Reshaping a minibinder against Escherichia coli cytidylate cyclase

The target is the guanylate cyclase domain of E. coli cytidylate cyclase: VTMFMDIIGSTKLGLSYSPSDVFLFKNNIITGAIETINAFDGHVHRIMGDAVMAFFRSRQNEQHDTLENSVIDAINCAAYFIEVMNEIVKPQIKEVADENIGIRIGIDLG

We start from this 63-residue minibinder: HISVNIVDINLSEEEKKKIYKKIFEKLGLSEESFLEVLKTGKNIKETKPDLYEKLFDLFKPIQ

Structure prediction before any mutation:
């Protein structure tokens, strides 16, 4: 199972924050995504600017239940980080900019 | 090949529940697993307290 997380709407942060603050904020979001992925047994494969790509594996020699487990881990990871965005991350942004910032999460089962 | 996309743009709890329910039905996953995902998305501090604290410290207010 492959997961892709990317920051959306971050361009408008520059309307409210300095370039260095925007850079730090985006880096913190990516760091938080990496920590969350690791906590749900994901493996970060690549970091690409505003995005992270990760794998969720069947735990080595499992079978049909292994695919279900990796999918569940990926969905739980996504659900967790979406709530992190809503409860922890977004409250720290000035009111106007935060209506547009978010996270897009793609999960590919192939 | 199955692709699923979740876009976080101020989703309500009802909208999140609908999204997760559709994913679980499409994939034929158990209702127990579906209920687990709902709990994960509601109670991040309870679900993973150490991770929650780490993330909370990471995102200290920018004022």
């Amino acid at each position: 199972v492959t997961m892709f997380m990317d920051i959306i709407g971050s361009t408008k942060l520059g309307l409210s924050y300095s370039p260095s603050d925007v850079f730090l904020f985006k880096n913190n979001i990516i760091t938080g995504a990496i920590e969350t992925i690791n906590a749900f047994d994901g493996h970060v494969h690549r970091i690409m600017g505003d995005a992270v790509m990760a794998f969720f594996r069947s735990r080595q020699n499992e079978q049909h239940d292994t695919l279900e487990n990796s999918v569940i881990d990926a969905i739980n990871c996504a659900a967790y980080f979406i709530e992190v965005m809503n409860e922890i991350v977004k409250p720290q942004i000035k009111e106007v900019a935060d209506e547009n910032i978010g996270i897009r999460i793609g999960i590919d089962l192939g | 090949h199955i692709s699923v996309n979740i876009v976080d743009i101020n989703l309500s709890e009802e909208e999140k529940k609908k999204i997760y329910k559709k994913i679980f039905e499409k994939l034929g996953l158990s209702e127990e697993s579906f209920l687990e995902v709902l709990k994960t998305g509601k109670n991040i501090k309870e679900t993973k307290p150490d991770l929650y604290e780490k993330l909370f410290d990471l995102f200290k207010p920018i004022q």

The site has two parts. The binder's single strand pairs, backbone to backbone, with the target stretch from Ile103 to Leu109. Its three helices and their loops cover a helical surface, where the target offers nonpolar side chains such as Ile75, Val84 and Ile88, the ring of Tyr80, and the acidic Glu35, Glu83 and Glu87.

All the structures and binding outcomes here are computed predictions, not measurements. Each step makes several substitutions in the working design, meaning the best binder so far, and is compared with it.

1. We begin with Y20E, K42Q, I44L and F59W, and computed binding goes down sharply. In the starting binder, Tyr20 rests on target Ile75 and Ala79, and Phe59 sits among target Ile29, Ile88 and Val89. The variant cannot be placed reliably, so we can only infer that a charge on the first patch, or a larger ring in the second, may fit poorly.

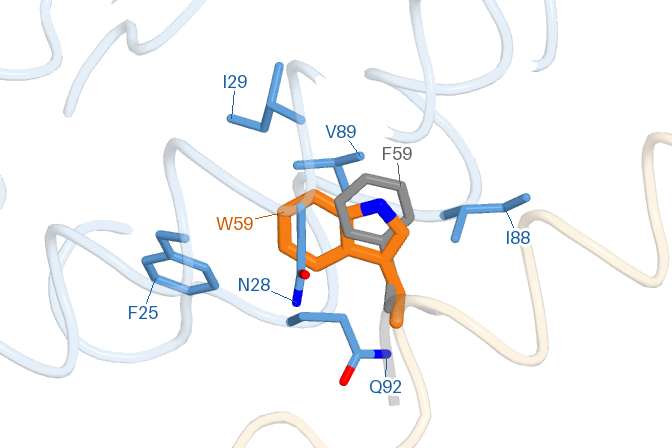
F59W is shown with the old side chain gray, the new one orange, and target residues including Ile29, Ile88 and Val89 blue. Here and below, any dashes link polar atoms that lie close in one sampled model; the description keeps to bonds found in a majority of the models.

2. The set I44N, T47F, F59Q and I62W is strongly disfavored by the calculation. Again there is no dependable pose. Binder Ile44 normally covers target Tyr80 and Val84, so making both it and binder Phe59 polar plausibly weakens two hydrophobic anchors at once.

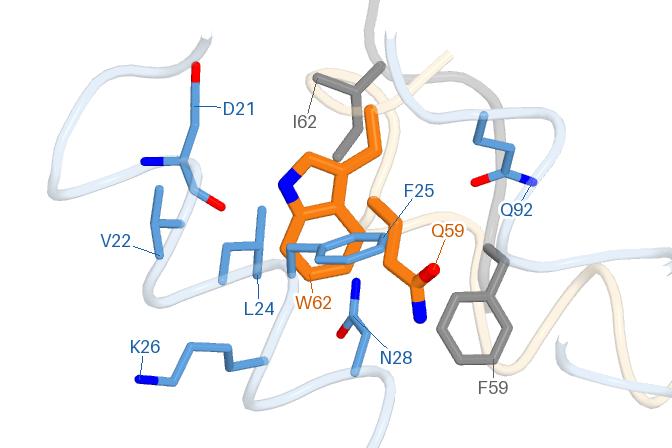
F59Q and I62W are overlaid on the earlier pose, near target Leu24, Phe25 and Asn28.

3. With Y20L, I23H, I44L and K54R, the binder underperforms in silico. Its Leu44 keeps the isoleucine's contacts, and its Arg54 still pairs with target Glu35. Binder Leu20, however, only grazes target Ile75 and no longer reaches Ala79, and the salt bridge from binder Lys16 to target Glu83 disappears. Thinner coverage of this target helix may be the cost.

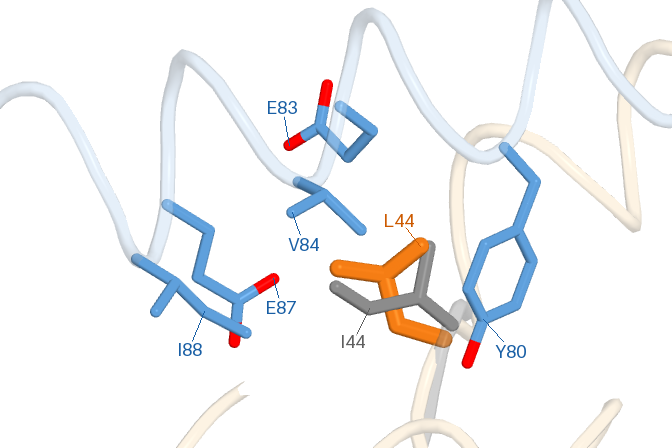
I44L is shown beside target Tyr80, Glu83, Val84 and Glu87.

4. Next come V7P, K22E, T40V and D57K, which leave computed binding about level. Binder positions 22 and 57 make no lasting target contact with either charge. Binder Val40 still lies against target Asn76 and Tyr80, though it lacks the hydroxyl that bonded to Asn76. The backbone hydrogen bond from binder Asp8 to target Ile103 also goes, at no evident net cost. We keep the starting design.

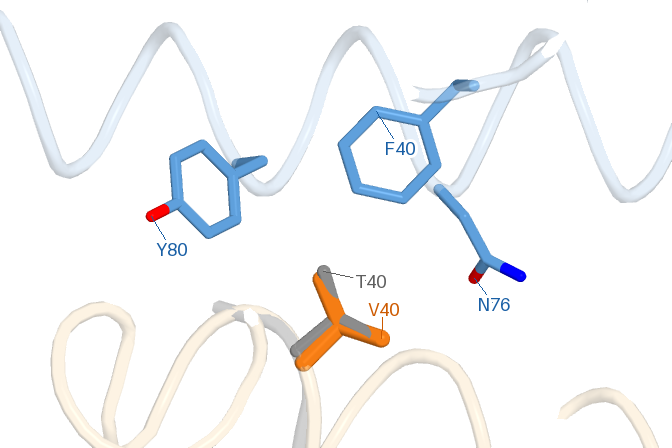
T40V appears with target Phe40, Asn76 and Tyr80.

5. Now we take I2P, I9R, N10G and K16R, and computed binding goes up substantially. Binder Arg9 keeps the contact with target Ile8, reaches target Asn100 and bonds through its backbone to target Lys90. The binder's Pro2 and Arg16 preserve the earlier contacts, while its His1, Ser3 and Val4 settle against target Gly110, Asp108 and Ile107. Binder Asp8 loses its salt bridge to target Lys90, but binder Glu13 no longer sits near the like charge of target Glu83. A better seated strand and less repulsion could explain the gain. All four substitutions enter the working design.

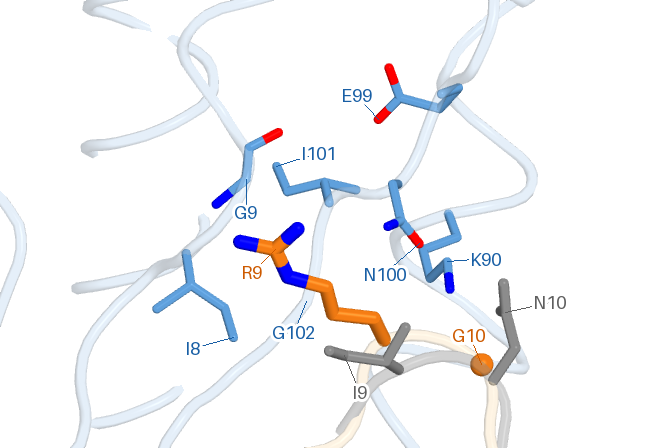
I9R and N10G are shown with target Ile8, Lys90, Glu99 and Asn100.

6. The calculation heavily disfavors R16K, F24R, E36F and K48E. Binder Phe24 covered target Ile72 and Ile75, whereas arginine finds no stable partner. Binder Glu48 stays against target Phe40 and Tyr80, but a carboxylate cannot donate the hydrogen bond that lysine gave to the backbone of target Ala39. These losses probably outweigh the new packing of binder Phe36 on target Ile72 and Asn76.

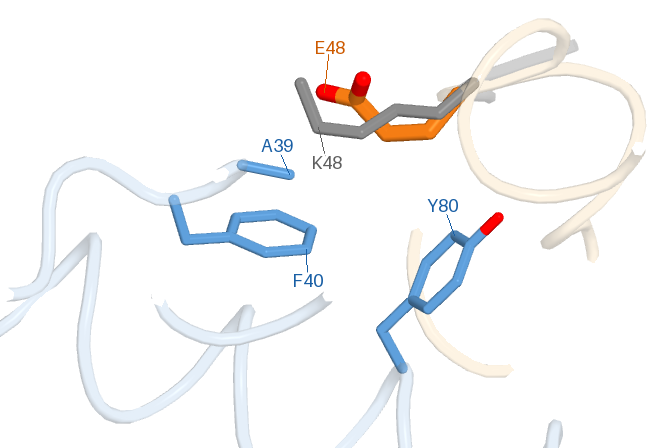
K48E is drawn beside target Ala39, Phe40 and Tyr80.

7. A variant carrying N5I, D8I, G41R and L55Q underperforms badly in silico. It does gain polar contacts: binder Arg41 pairs with target Glu83, and binder Gln55 bonds to target Gly32 and Glu35. Yet an amide now replaces leucine against target Val84, and burying it may cost more than those bonds repay. The binder's strand also loses packing against target Ile82 and Ile107, through its Ile6 and Val4.

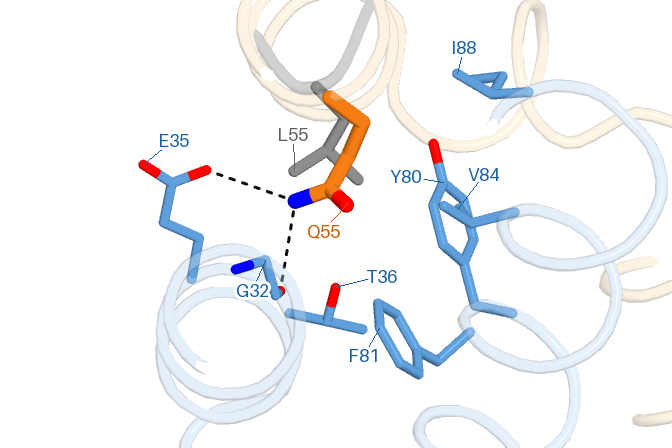
L55Q sits among target Gly32, Glu35 and Val84.

8. After P2R, N5I, R16H and L51W, computed binding goes down steeply, and no trustworthy pose remains. Binder Leu51 had fitted between target Glu35, Thr36, Ala39 and Tyr80, where tryptophan may be too bulky. Histidine, short and mostly neutral, is also unlikely to reproduce the salt bridge from binder Arg16 to target Glu83.

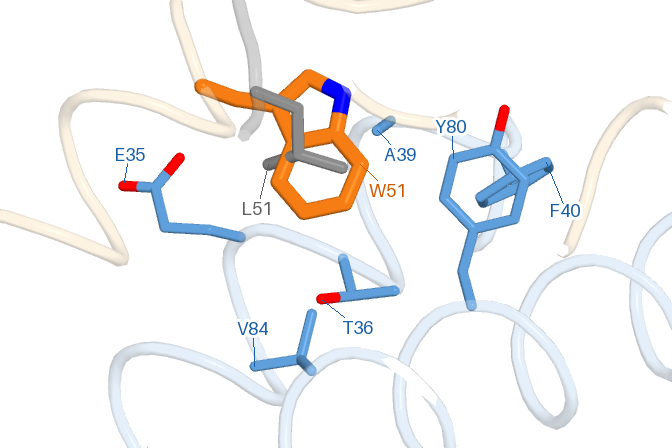
L51W is shown among target Glu35, Thr36, Ala39 and Tyr80.

9. Together, N5K, L27V, T40M and L51Q are disfavored by a wide margin in the calculation. Binder Gln51 loses target Thr36 and brings a polar group into the space leucine filled. Binder Met40 retains its packing but gives up the hydrogen bond to target Asn76. Step 4 tolerated that loss, so methionine's length or glutamine's polarity is the likelier problem.

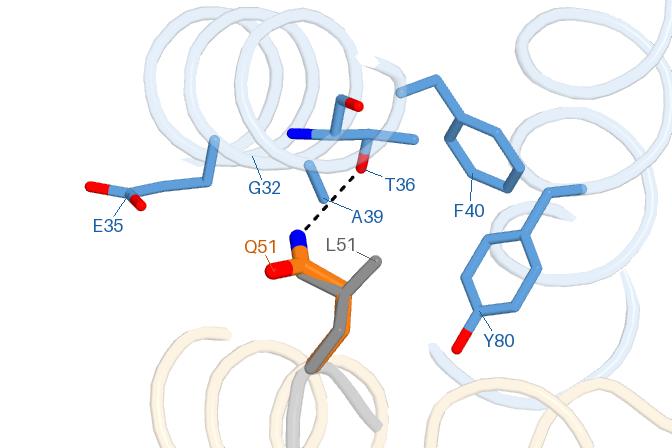
L51Q appears with target Glu35, Thr36, Ala39 and Tyr80.

10. This step combines Y20K, S33N, Y52F and F59D, and it greatly underperforms in silico. The variant's position is too uncertain for us to read new contacts. Still, binder Tyr20 lay on target Ala79, and binder Phe59 on target Ile29, Ile88 and Val89. Charged replacements would have to shed water against nonpolar surfaces, a plausible penalty.

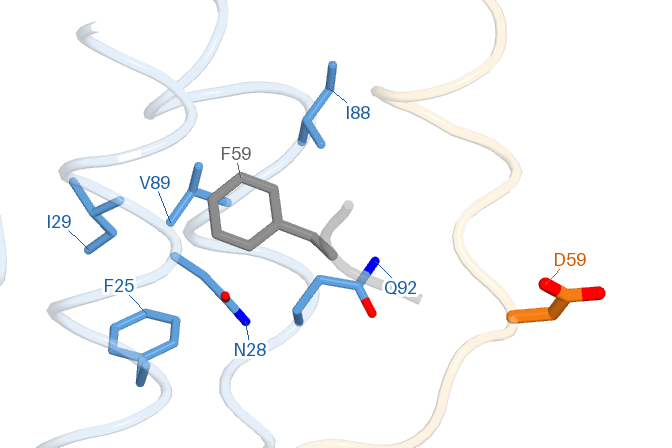
F59D is laid onto the earlier pose, beside target Ile29, Ile88 and Val89.

11. With V7M, D8K, T40Y and G41K, computed binding goes down a long way. Binder Tyr40 touches the same target residues as threonine did, and binder Lys41 finds no regular partner. Binder Lys8 merely brushes target Ile82 and Ile103, and the strand sheds the same packing as in step 7. Both steps replace binder Asp8, which suggests, without isolating it, that this residue helps seat the strand.

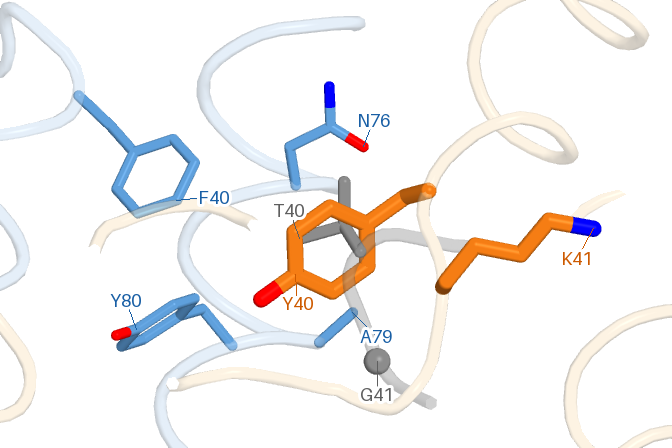
T40Y and G41K are shown with target Phe40, Asn76, Ala79 and Tyr80.

12. A variant carrying Y20F, V37T, G41M and K60N outperforms the working design in silico. Binder Tyr20 was packing only on target Ala79; without the hydroxyl, the ring also meets target Ile75, Ala78 and Ile82, apparently a better match for this nonpolar patch. Binder Met41 lies across target Ala79 and Glu83, which glycine hardly reached. The binder's Thr37 and Asn60 form hydrogen bonds to target Asn76 and Gln92, respectively, and its Arg9 now pairs with target Glu99. Any of these may contribute, and we carry all four substitutions forward.

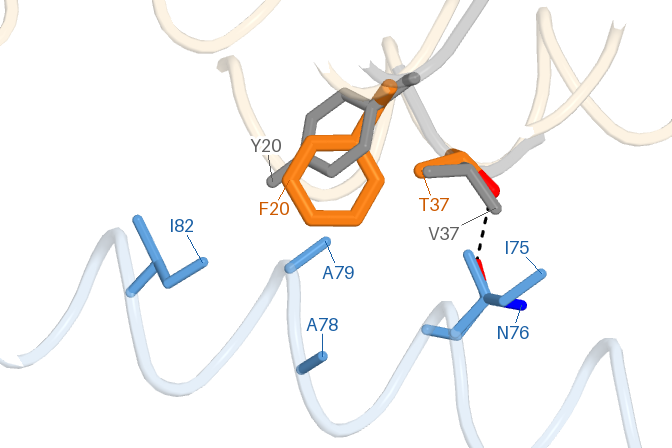
Y20F and V37T appear with target Ile75, Asn76, Ala78, Ala79 and Ile82.

13. The calculation is essentially indifferent to N5F, V7M, I23W and L51M. Binder Trp23 extends beyond target Ile75 to Ala78 and Ile107, while binder Met51 preserves most of leucine's packing, including target Thr36, Ala39 and Tyr80. A flexible hydrophobic chain seems acceptable there. The added contacts bring no net benefit, so the working design stays.

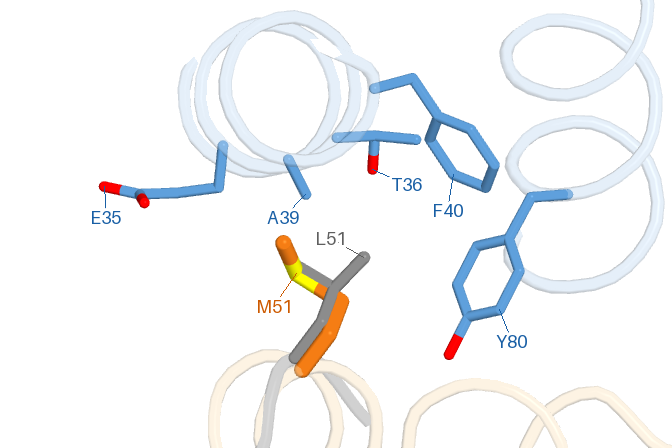
L51M is drawn with target Thr36, Ala39 and Tyr80.

14. We turn to S3D, K54E, L58K and F59L, and computed binding goes down drastically, leaving no reliable pose. Binder Lys54 had formed a salt bridge with target Glu35, so glutamate probably turns attraction into repulsion. Leucine may also underfill the space binder Phe59 occupied among target Phe25, Ile29, Ile88 and Val89.

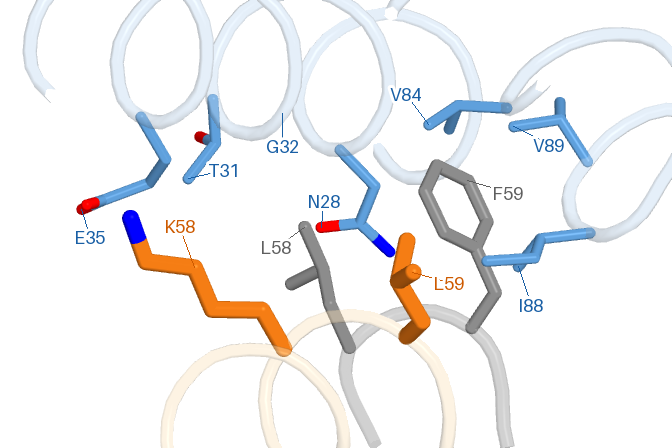
F59L and L58K are superimposed on the earlier pose, near target Asn28, Thr31, Ile88 and Val89.

15. The aromatic set N5F, R16W, I44Y and Y52W is strongly disfavored by the calculation. Binder Trp52 spreads over target Tyr80, Val84 and Ile88, but binder Tyr44 loses Val84 and the backbone hydrogen bond to Tyr80. Binder Trp16 forfeits the salt bridge to target Glu83 and moves onto target Ile82, which binder Phe20 now leaves. The large rings seem to displace existing contacts as they make their own.

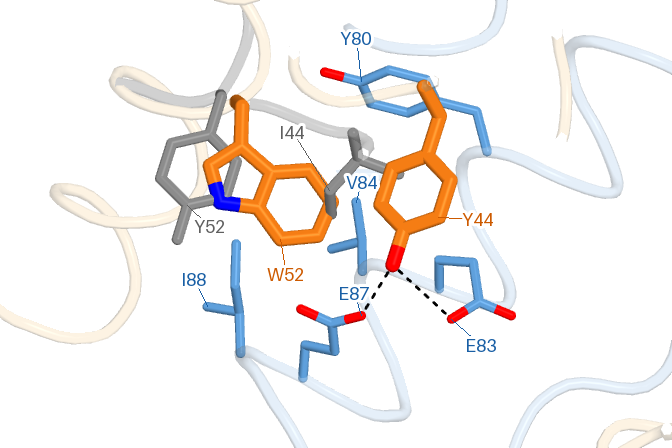
I44Y and Y52W are shown against target Tyr80, Glu83, Val84, Glu87 and Ile88.

16. Computed binding holds roughly steady with P2K, R9K, F24Y and T40I. Binder Lys9 keeps the packing on target Ile8, Asn100 and Gly102 without arginine's salt bridge to target Glu99, so that bridge looks dispensable. Binder Lys2 retains the backbone bond to target Leu109, and the binder's Tyr24 and Ile40 still cover target Ile75 and Tyr80. We leave the working design as it is.

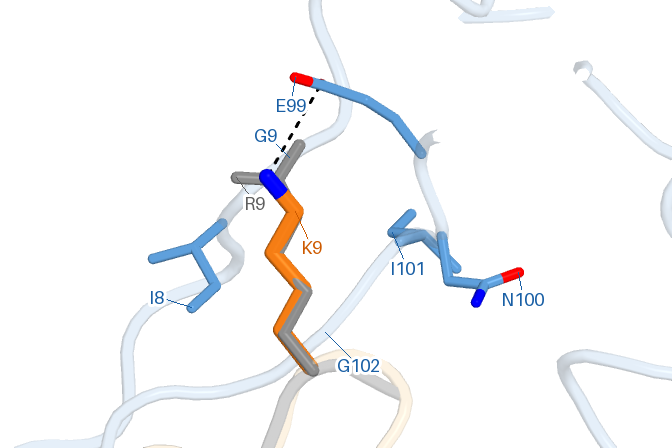
R9K appears beside target Ile8, Glu99, Asn100 and Gly102.

17. Given R9E, T47E, L51F and L58M, the binder underperforms in silico. Its Glu9 keeps only target Ile8, perhaps because target Glu99 repels it from the neighboring loop. Binder Phe51 has the same partners as leucine, but binder Glu47 leaves target Tyr80 and binder Lys48 lets go of target Ala39. Either region could account for the decline.

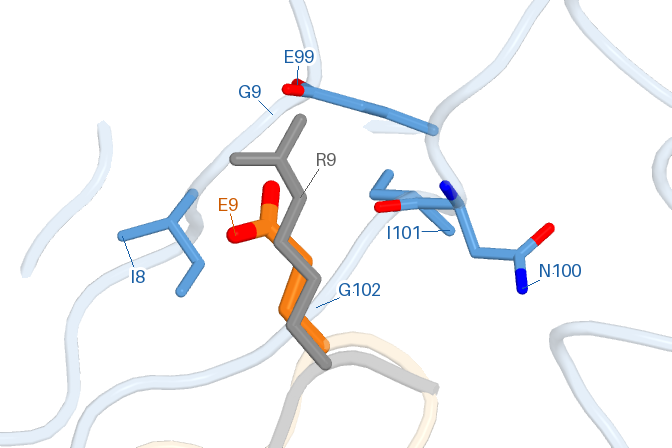
R9E is shown with target Ile8, Glu99, Asn100 and Gly102.

18. The substitutions P2I, R9I, R16K and N60K restore starting residues, and computed binding goes down. Binder Ile9 lacks arginine's contacts with target Glu99 and Gly102, and binder Lys60 loses the hydrogen bond to target Gln92. Binder Lys16 still pairs with target Glu83 but misses Asn86, while binder Glu13 again approaches Glu83. This supports the earlier substitutions as a group without separating them.

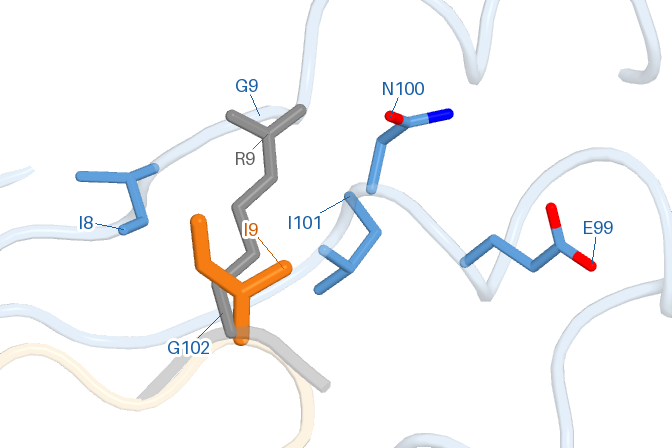
R9I is drawn near target Ile8, Glu99, Asn100 and Gly102.

19. For H1F, M41E, L51D and K54N, computed binding goes down severely, and the binder has no credible placement. Its Met41 had touched target Glu83, and its Leu51 target Glu35, so both new acids would face like charges. Removing binder Lys54 also takes away the positive partner of target Glu35. Repulsion and lost hydrophobic packing are reasonable suspects.

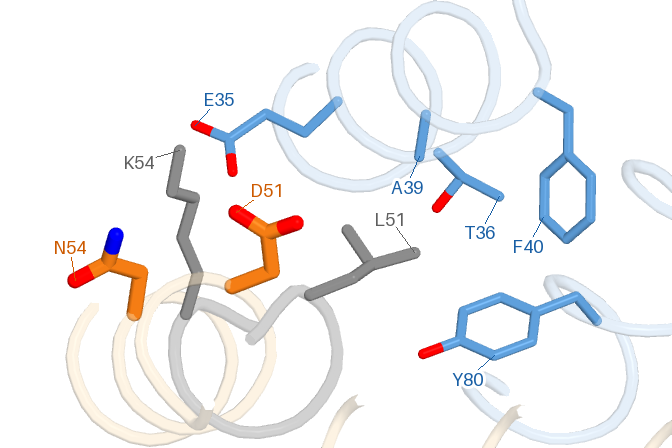
L51D and K54N appear with target Glu35, Thr36, Ala39 and Tyr80.

The best design overall comes from step 12 and far outperforms the start in silico. It carries I2P, I9R, N10G, K16R, Y20F, V37T, G41M and K60N: HPSVNIVDRGLSEEERKKIFKKIFEKLGLSEESFLETLKTMKNIKETKPDLYEKLFDLFNPIQ

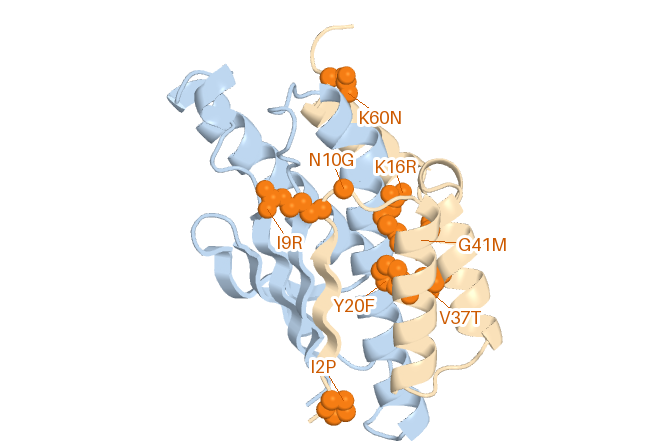
The whole final complex shows the target in pale blue and the binder in pale orange, with side chains that differ from the start as orange spheres.

So what does this target want? Because substitutions always came in groups, each preference is an inference. The predictions favor a binder strand paired along target Ile103 to Leu109, with binder Asp8 retained and a long, positive side chain, arginine or lysine, at position 9.

On the helices, they favor closely fitting nonpolar side chains. That means binder Phe20 and an aromatic residue 24 around target Ile75, binder Met41 over target Ala79, and binder Ile44 and Leu55 against target Val84. Binder position 51 suits leucine or methionine, and position 40 accepts threonine, valine or isoleucine, both beside target Tyr80. Binder Phe59 is worth keeping, since no variant that replaces it holds a dependable pose.

Around this core, the predictions favor positive partners for the target's acids: binder Arg16 for target Glu83, and binder Lys54 for target Glu35. They also favor hydrogen bonds from the binder's Thr37, Lys48 and Asn60 to the target's Asn76, Ala39 backbone and Gln92, respectively. They disfavor charged or strongly polar groups on the hydrophobic patches, acids facing the target's glutamates, and bulky rings at binder positions 40, 44 and 51.